Fitting a nanobody to a glycine loop on an A/B barrel protein

A glycine sits between a glutamate and an arginine in a loop on our target, a stress-response A/B barrel domain-containing protein from Desulfovibrionaceae. With no side chain, it leaves a patch of backbone open between two opposite charges. The binder is a 121-residue nanobody. Nothing here is measured in a lab: the structures and the effect of every edit are computed predictions.

The target sequence is: MLKHIVWWTLKDEAEGATGAENGRKMLEMLRGLEGRIPSLRSIDVSMEFLGSTTEPCQIILLSTHDDAEGLKAYAEHPEHMKCVEFIKKIVASRKAIDFIV

The starting nanobody is: QVQLQESGGGLVQPGGSLRLSCAASGRIFDLLIGSWFRQAPGKEREFVATANFSRGITFYADSVQGRFTVSRDNAKNTVYLQMNSLKPEDTAVYYCAIIVLLLSGEREWYWGQGTQVTVSS

A model of the two together, with the target as the first chain:
């Protein structure tokens, strides 16, 4: 099982909207992928962080895949690519960790 | 150990209707998502429709939007696909695919064996 973790910070303003408004749109777009991409075994997306958080982060994604091929199939899926096109316009920073369990 | 029983397929004339059923049984804590995929001969399996039951949202492929509806019977862990205004292009094997929360706490995909839908005059 492969776990894919990505966290972002957002531009203060982009695409005619605030970072908070864009973050909510991004949240709904990413959550909407669940059940539409077989290689996306599970997905959790949040904008709600506890005070114990140490990293600069405004949105976090945790997804699971069978293996690296599953992650690749997800990454290249047309519906995911639509998400990526919007995300590129609104993101200030992105970090990712991929690990096997 | 979850099993799916699919039913409702068959032969129908263009413009007709069918309702597919997908009944889930086994060690299920909750049925989270019900999805339908289809595969025509010589083609790759394609997405048709999905419903996220906890969030109350649905998605449909463009080719079926407005003609197909996904629903469920909460009491029976059963997902439905209502197919109206059927066209010859809808001919395929239809697969139910569900995401369940197992009693173990894990989320898992389960796939039905497929049911044939044939739209022919």
């Amino acid at each position: 099982m492969l776990k894919h973790i990505v966290w972002w910070t957002l531009k203060d303003e982009a695409e005619g909207a605030t970072g908070a408004e864009n973050g909510r749109k991004m949240l709904e777009m990413l959550r909407g992928l669940e059940g539409r991409i077989p290689s996306l075994r599970s997905i959790d997306v949040s904008m709600e962080f506890l005070g114990s958080t140490t990293e600069p982060c405004q949105i976090i994604l945790l997804s699971t895949h069978d293996d690296a091929e599953g992650l690749k199939a997800y990454a290249e899926h047309p519906e995911h690519m639509k998400c990526v096109e919007f995300i590129k316009k609104i993101v200030a920073s992105r970090k990712a960790i991929d690990f096997i369990v | 150990q979850v099993q799916l029983q699919e039913s409702g397929g068959g032969l129908v004339q263009p413009g007709g209707s069918l309702r597919l059923s997908c009944a889930a049984s086994g060690r299920i804590f909750d049925l989270l998502i019900g999805s339908w995929f289809r595969q025509a001969p010589g083609k790759e399996r394609e997405f048709v429709a999905t419903a996220n039951f906890s969030r109350g949202i649905t998605f449909y492929a463009d080719s079926v939007q407005g003609r197909f509806t996904v629903s469920r019977d909460n009491a029976k862990n059963t997902v439905y696909l209502q197919m109206n205004s059927l066209k010859p292009e809808d001919t395929a094997v239809y697969y139910c695919a569900i995401i369940v929360l197992l009693l173990s706490g894990e989320r898992e995909w389960y796939w039905g064996q497929g049911t044939q839908v044939t739209v022919s005059s």

Numbering runs sequentially along each chain, without an antibody scheme. The glycine is the target's Gly35, flanked by Glu34 and Arg36, with Pro38 further along the loop. Before it comes a helix carrying Arg31 and Gly32, and after it a strand running from Arg41 to Asp44. A script picks the edits, all in the nanobody, and each design is built on and compared with the best so far, which we call the reference.

Relative to the starting reference, T50Y with W109Y greatly weakens the predicted association with the target. Thr50 in CDR2 rests against the target's Arg36, while Trp109 in CDR3 covers Gly35, Pro38 and Arg41. The variant cannot be placed reliably on the target. Tyrosine may crowd the first position or cover too little at the second, since glycine and proline suit a broad, flat ring.

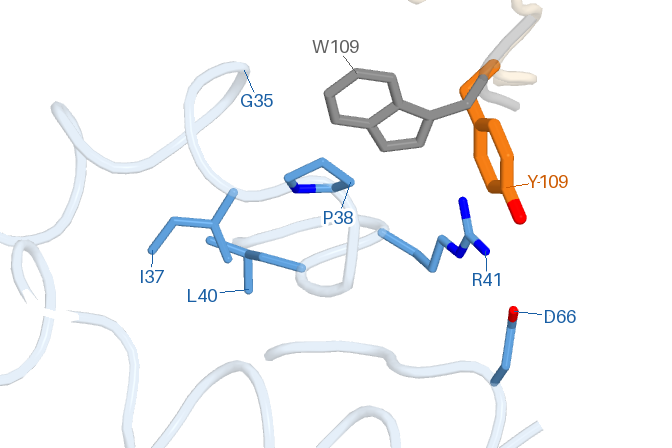
W109Y overlaid on the earlier pose near target Gly35, Pro38 and Arg41, with the old side chain gray, the new one orange and target residues blue. The close-ups each come from a single predicted structure, whose polar contacts are dashed; the text goes by what most predictions agree on, which may be fewer bonds.

Versus the reference, the design with T50Q and R107S is probably a much weaker binder. Arg107 in CDR3 forms salt bridges with the target's Glu34 and Asp44, which a short, neutral serine cannot do. Glutamine also lengthens the side chain beside target Arg36. No dependable pose emerges, and either edit could be responsible.

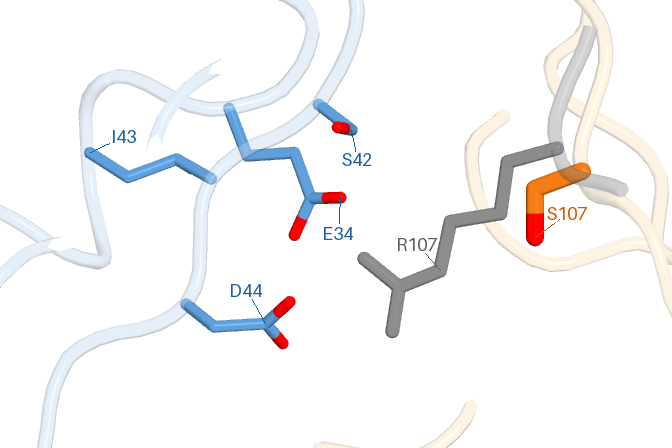
R107S overlaid on the earlier pose, near target Glu34 and Asp44.

When S35Y and R55Y are introduced, predicted binding is sharply weakened. The nanobody's Ser35, in CDR1, hydrogen bonds to the backbone of target Gly35, and its Arg55, in CDR2, lies against Arg31 despite their shared charge. Removing that repulsion sounds helpful, but a large ring may not fit where serine reaches the backbone. The variant's placement is uncertain.

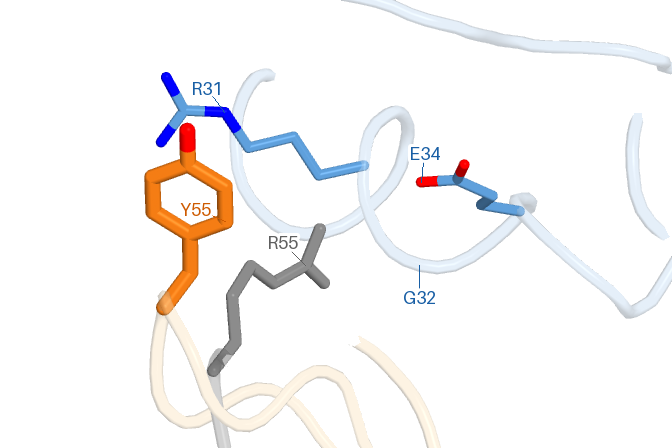
R55Y beside target Arg31, Gly32 and Glu34.

With R55Y and R107N, modelled engagement of the target wanes dramatically. Tyrosine again replaces the arginine beside target Arg31, and asparagine removes the charge facing Glu34 and Asp44. Losing the salt bridges is a plausible cause, though with no trustworthy pose and no test of R55Y alone, the tyrosine cannot be cleared.

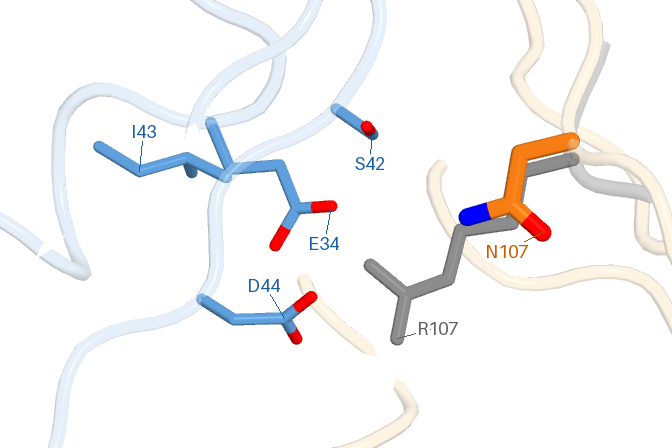
R107N near target Glu34, Ser42 and Asp44.

In this binder, S35N with R107W is predicted to reduce binding severely. Asparagine can hydrogen bond, but it needs more room than serine at the backbone of target Gly35. Tryptophan brings bulk and no charge to the two acids that Arg107 pairs with. The modelling leaves the new contacts unresolved.

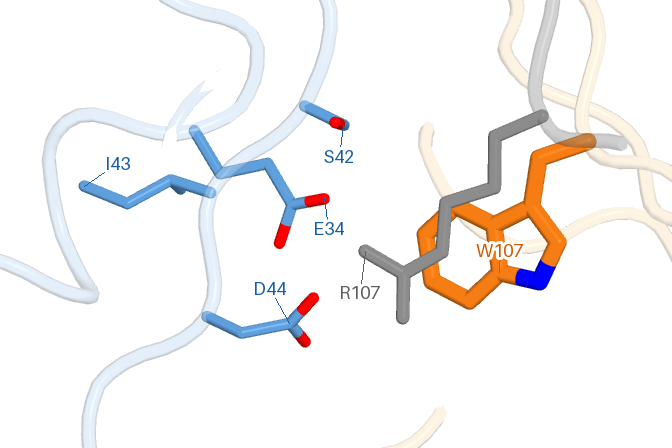
R107W overlaid on the earlier pose, near target Glu34 and Asp44.

In silico, F59W with I99G should lower affinity. Phe59 in CDR2 lies over the target's Gly32 and Arg36, and Ile99 in CDR3 only grazes Glu34 and Gly35. The variant has no well-defined position. The larger ring may fit poorly, or glycine may loosen CDR3 by removing a side chain that supports it.

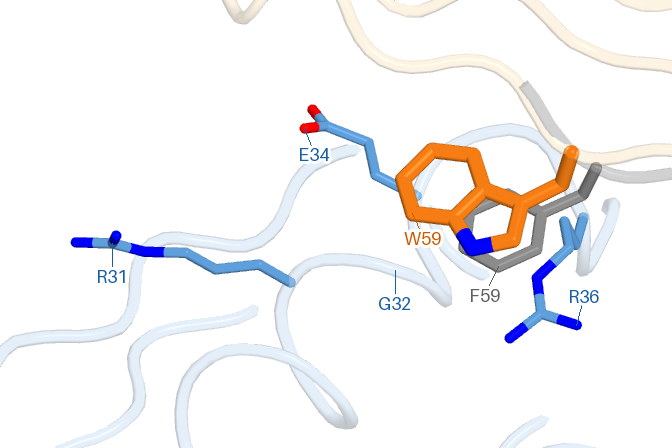
F59W near target Gly32 and Arg36.

Relative to the reference, S35D with N52A greatly weakens the computed association. Asn52 in CDR2 has only marginal contact with target Glu34, whereas Ser35 bonds to the backbone of Gly35. Aspartate normally cannot donate a hydrogen bond as serine can, and it brings a negative charge toward Glu34. That is a reasonable suspicion, but there is no firm pose to check it against.

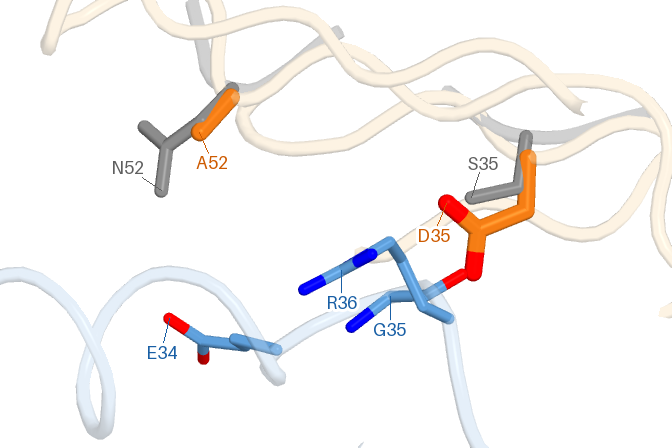
S35D and N52A overlaid on the earlier pose, near target Glu34, Gly35 and Arg36.

The design with I33Y alone is probably a far weaker binder than the reference. Ile33 in CDR1 nestles against the target's Glu34 and Gly35, and with tyrosine there the complex becomes uncertain. This loss belongs to a single position, and suggests that a long, rigid ring does not suit so close an approach to the loop.

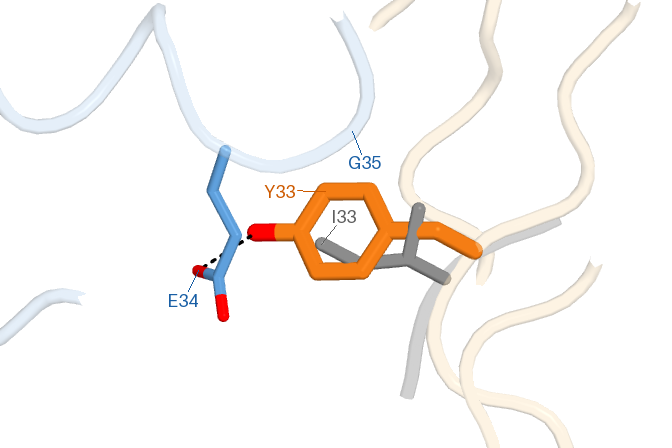
I33Y beside target Glu34 and Gly35.

When I33M and R107Y go in together, predicted binding is heavily weakened. Methionine keeps the greasy character of Ile33 against target Glu34 and Gly35 but is longer and more flexible. Tyrosine gives up the salt bridges to Glu34 and Asp44. No convincing arrangement is found, and the two effects cannot be separated.

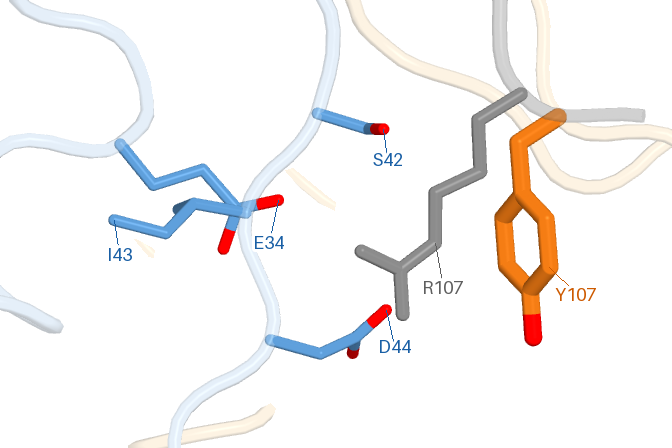
R107Y overlaid on the earlier pose, near target Glu34 and Asp44.

With I33L, modelled engagement wanes, and the pose is no longer reliable. Leucine has the same atoms as isoleucine but branches one carbon further from the backbone. Taken with the tyrosine result, this suggests that the contact with target Glu34 and Gly35 depends on shape, and that being hydrophobic is not enough.

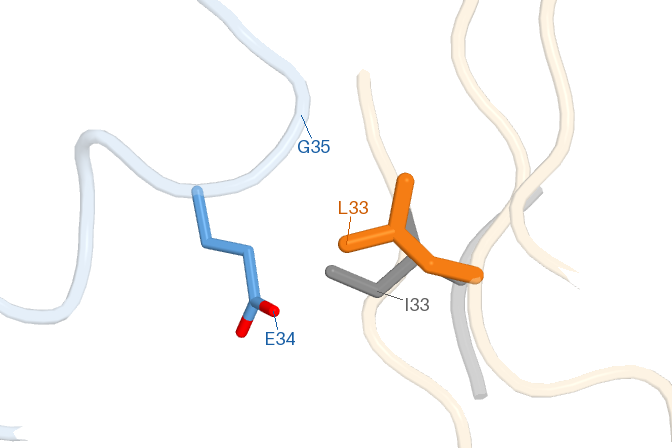
I33L beside target Glu34 and Gly35.

In this binder, F59Y with R107K gives a large predicted boost to binding. Tyr59 keeps the ring against target Gly32 and Arg36 and adds a polar hydroxyl. Lys107 keeps the salt bridge to Glu34, though not the one to Asp44. Both edits preserve the basic chemistry of their positions, but the contacts do not explain the gain and neither edit can take sole credit. This design becomes the reference.

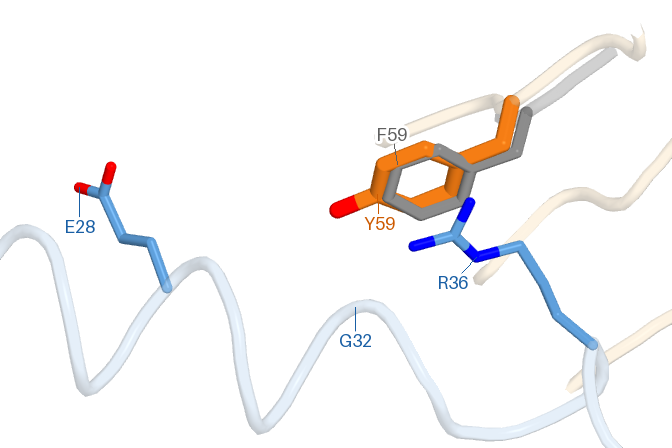
F59Y near target Glu28, Gly32 and Arg36.

In silico, I57W should lower affinity. Ile57 in CDR2 has no consistent contact with the target, while tryptophan reaches Arg31 and Gly32 on the helix. Meanwhile the nanobody's Arg55 loses a hydrogen bond that it makes to the backbone of Arg31 in the reference. The ring may be disturbing its neighbor, so added contact need not be a net gain.

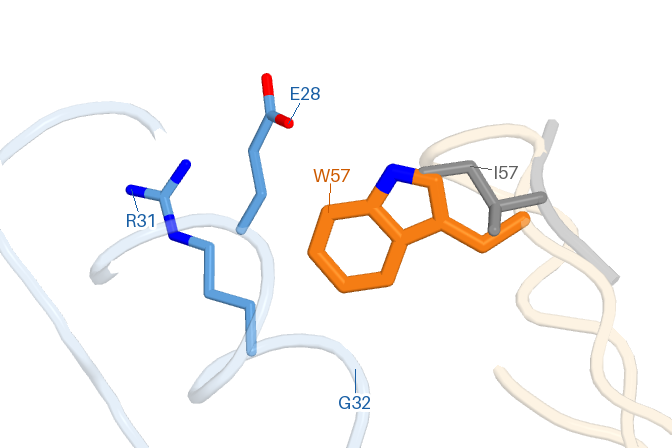
I57W near target Glu28, Arg31 and Gly32.

Relative to the reference, I33L with Y59E greatly weakens the predicted association. Leucine beside target Glu34 and Gly35 has already fared poorly by itself. Glutamate might in principle pair with Arg36, but it sacrifices the flat ring that covers that residue and Gly32. The model settles on no clear pose, so the glutamate's share of the loss is unknown.

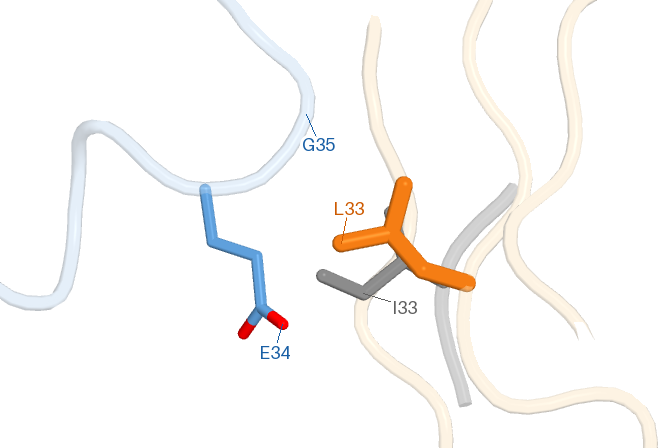
I33L next to target Glu34 and Gly35.

Versus the reference, the T50N design is probably the stronger binder. Where Thr50 leans on target Arg36, Asn50 hydrogen bonds to the backbone of Glu34. A compact amide seems well suited to this exposed backbone, and the larger tyrosine and glutamine, each tried with another edit, may have been too long. T50N is carried forward.

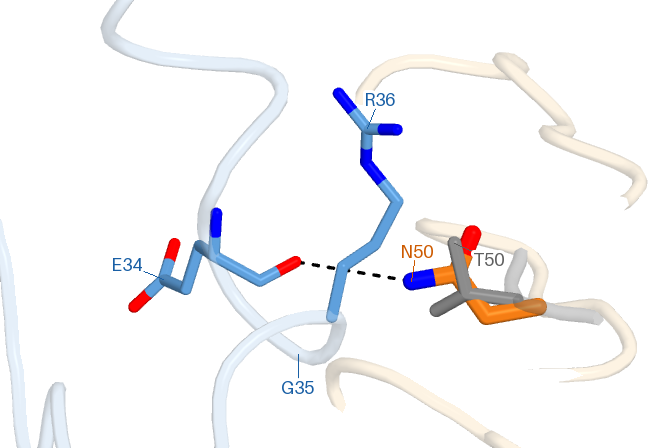
T50N near target Glu34, Gly35 and Arg36.

When G34A and L103E are introduced, predicted binding is improved. Neither nanobody position, 34 in CDR1 or 103 in CDR3, contacts the target consistently before or after. Yet Lys107 now settles against target Glu34 and Ser42 and hydrogen bonds to the backbone of Ile43, while the backbone bonds from Arg55 to Arg31 and from Trp109 to Leu40 disappear. The effect looks indirect, perhaps a stiffer CDR1 or a shifted CDR3. Both edits join the reference.

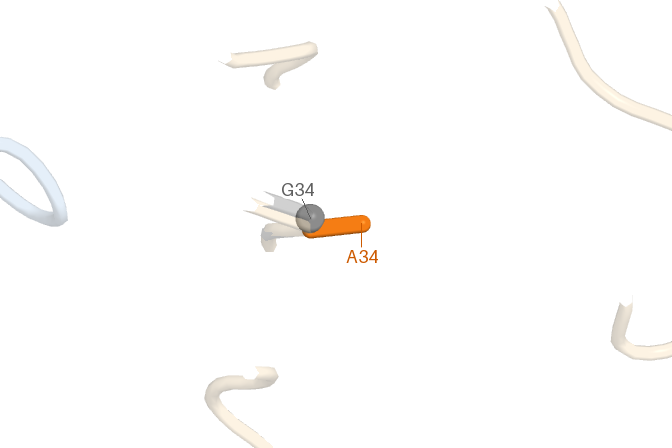
G34A in the nanobody, with no target residue close enough to be drawn.

With R55K and Y59K, modelled engagement wanes steeply. Lys55 sits near the positive charge of target Arg31 without the snug contact that arginine makes. Lys59 still touches Arg36 and gains a hydrogen bond to the backbone of Gly32, but it too faces a like charge. Across the site, Lys107 loses its bond to Ile43 and a salt bridge it has to Asp44 in the current reference. Repulsion from the two target arginines may be shifting the whole nanobody.

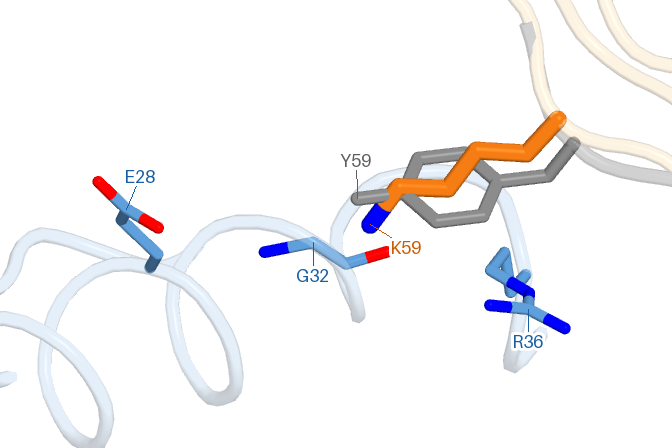
Y59K near target Glu28, Gly32 and Arg36.

In this updated binder, I57W is predicted to reduce binding drastically. Ile57 still makes no lasting contact with the target, and this time the tryptophan variant cannot be positioned with any certainty. The contacts offer no explanation, but a second loss on a different background argues against this large ring beside the helix.

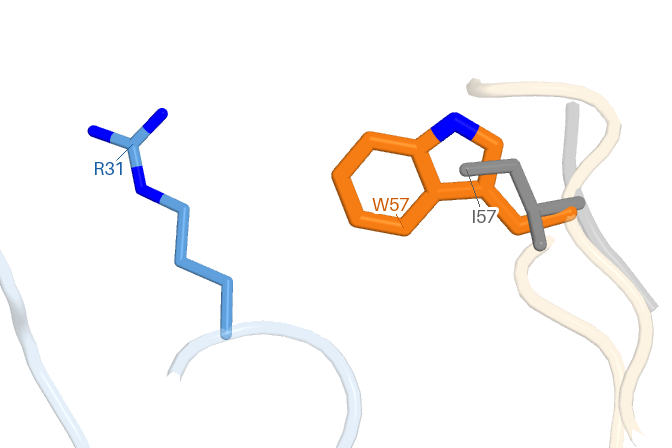
I57W overlaid on the earlier pose, near target Arg31.

In silico, I33L with S35Y should lower affinity a great deal. The pair alters both CDR1 contacts with the target loop: Ile33 against Glu34 and Gly35, and Ser35 bonded to the Gly35 backbone. No credible pose results. Leucine is unfavorable even alone, and tyrosine plausibly adds crowding.

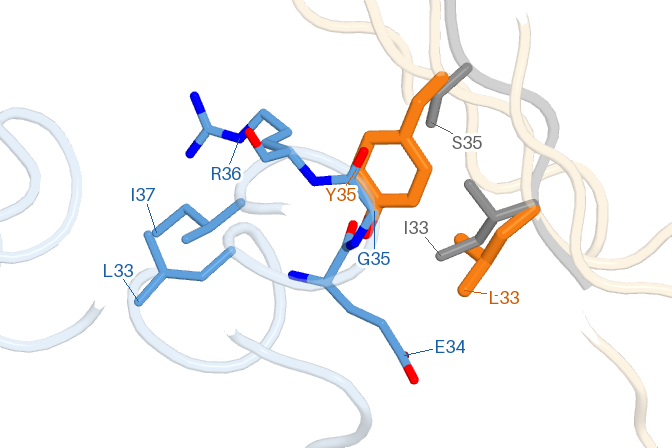
I33L and S35Y overlaid on the earlier pose, near target Glu34, Gly35 and Arg36.

The best design overall carries G34A, T50N, F59Y, L103E and R107K. It is predicted to bind far better than the start, and its modelled interface is confident.

Its sequence is: QVQLQESGGGLVQPGGSLRLSCAASGRIFDLLIASWFRQAPGKEREFVANANFSRGITYYADSVQGRFTVSRDNAKNTVYLQMNSLKPEDTAVYYCAIIVLLESGEKEWYWGQGTQVTVSS

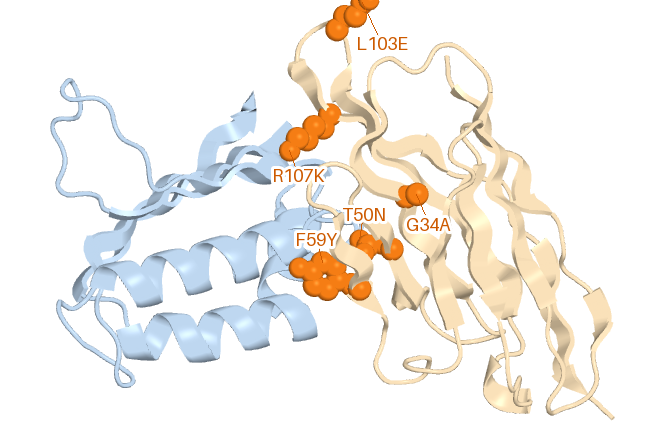
The final complex, with the target pale blue, the nanobody pale orange and side chains that differ from the start shown as orange spheres.

At the target's Glu34 and Gly35, the predictions favor compact side chains: isoleucine at nanobody position 33, where even leucine loses ground, and serine at 35, although its replacements were only tried in pairs. They also favor asparagine at 50, though its backbone bond is not among the final model's contacts.

Around that center they favor aromatic rings. Tyr59 covers target Gly32 and Arg36, while Trp109 spans Gly35, Ile37, Pro38 and Arg41 and bonds to the Arg41 backbone. The framework contributes through Phe37 on Arg36 and Pro38, Phe47 on Arg36, and Trp111 on Pro38, none of them edited.

Charge is favored at position 107, where lysine ends up bridging target Glu34 and Asp44 and reaching the Ile43 backbone; every design with a neutral residue there, always alongside another edit, fares much worse. Arg55 stays against Arg31, and the noncontacting pair Ala34 and Glu103 is worth keeping. The predictions argue against bulky rings at 33, 35 and 57, and against lysines at 55 and 59 together, facing the target's arginines.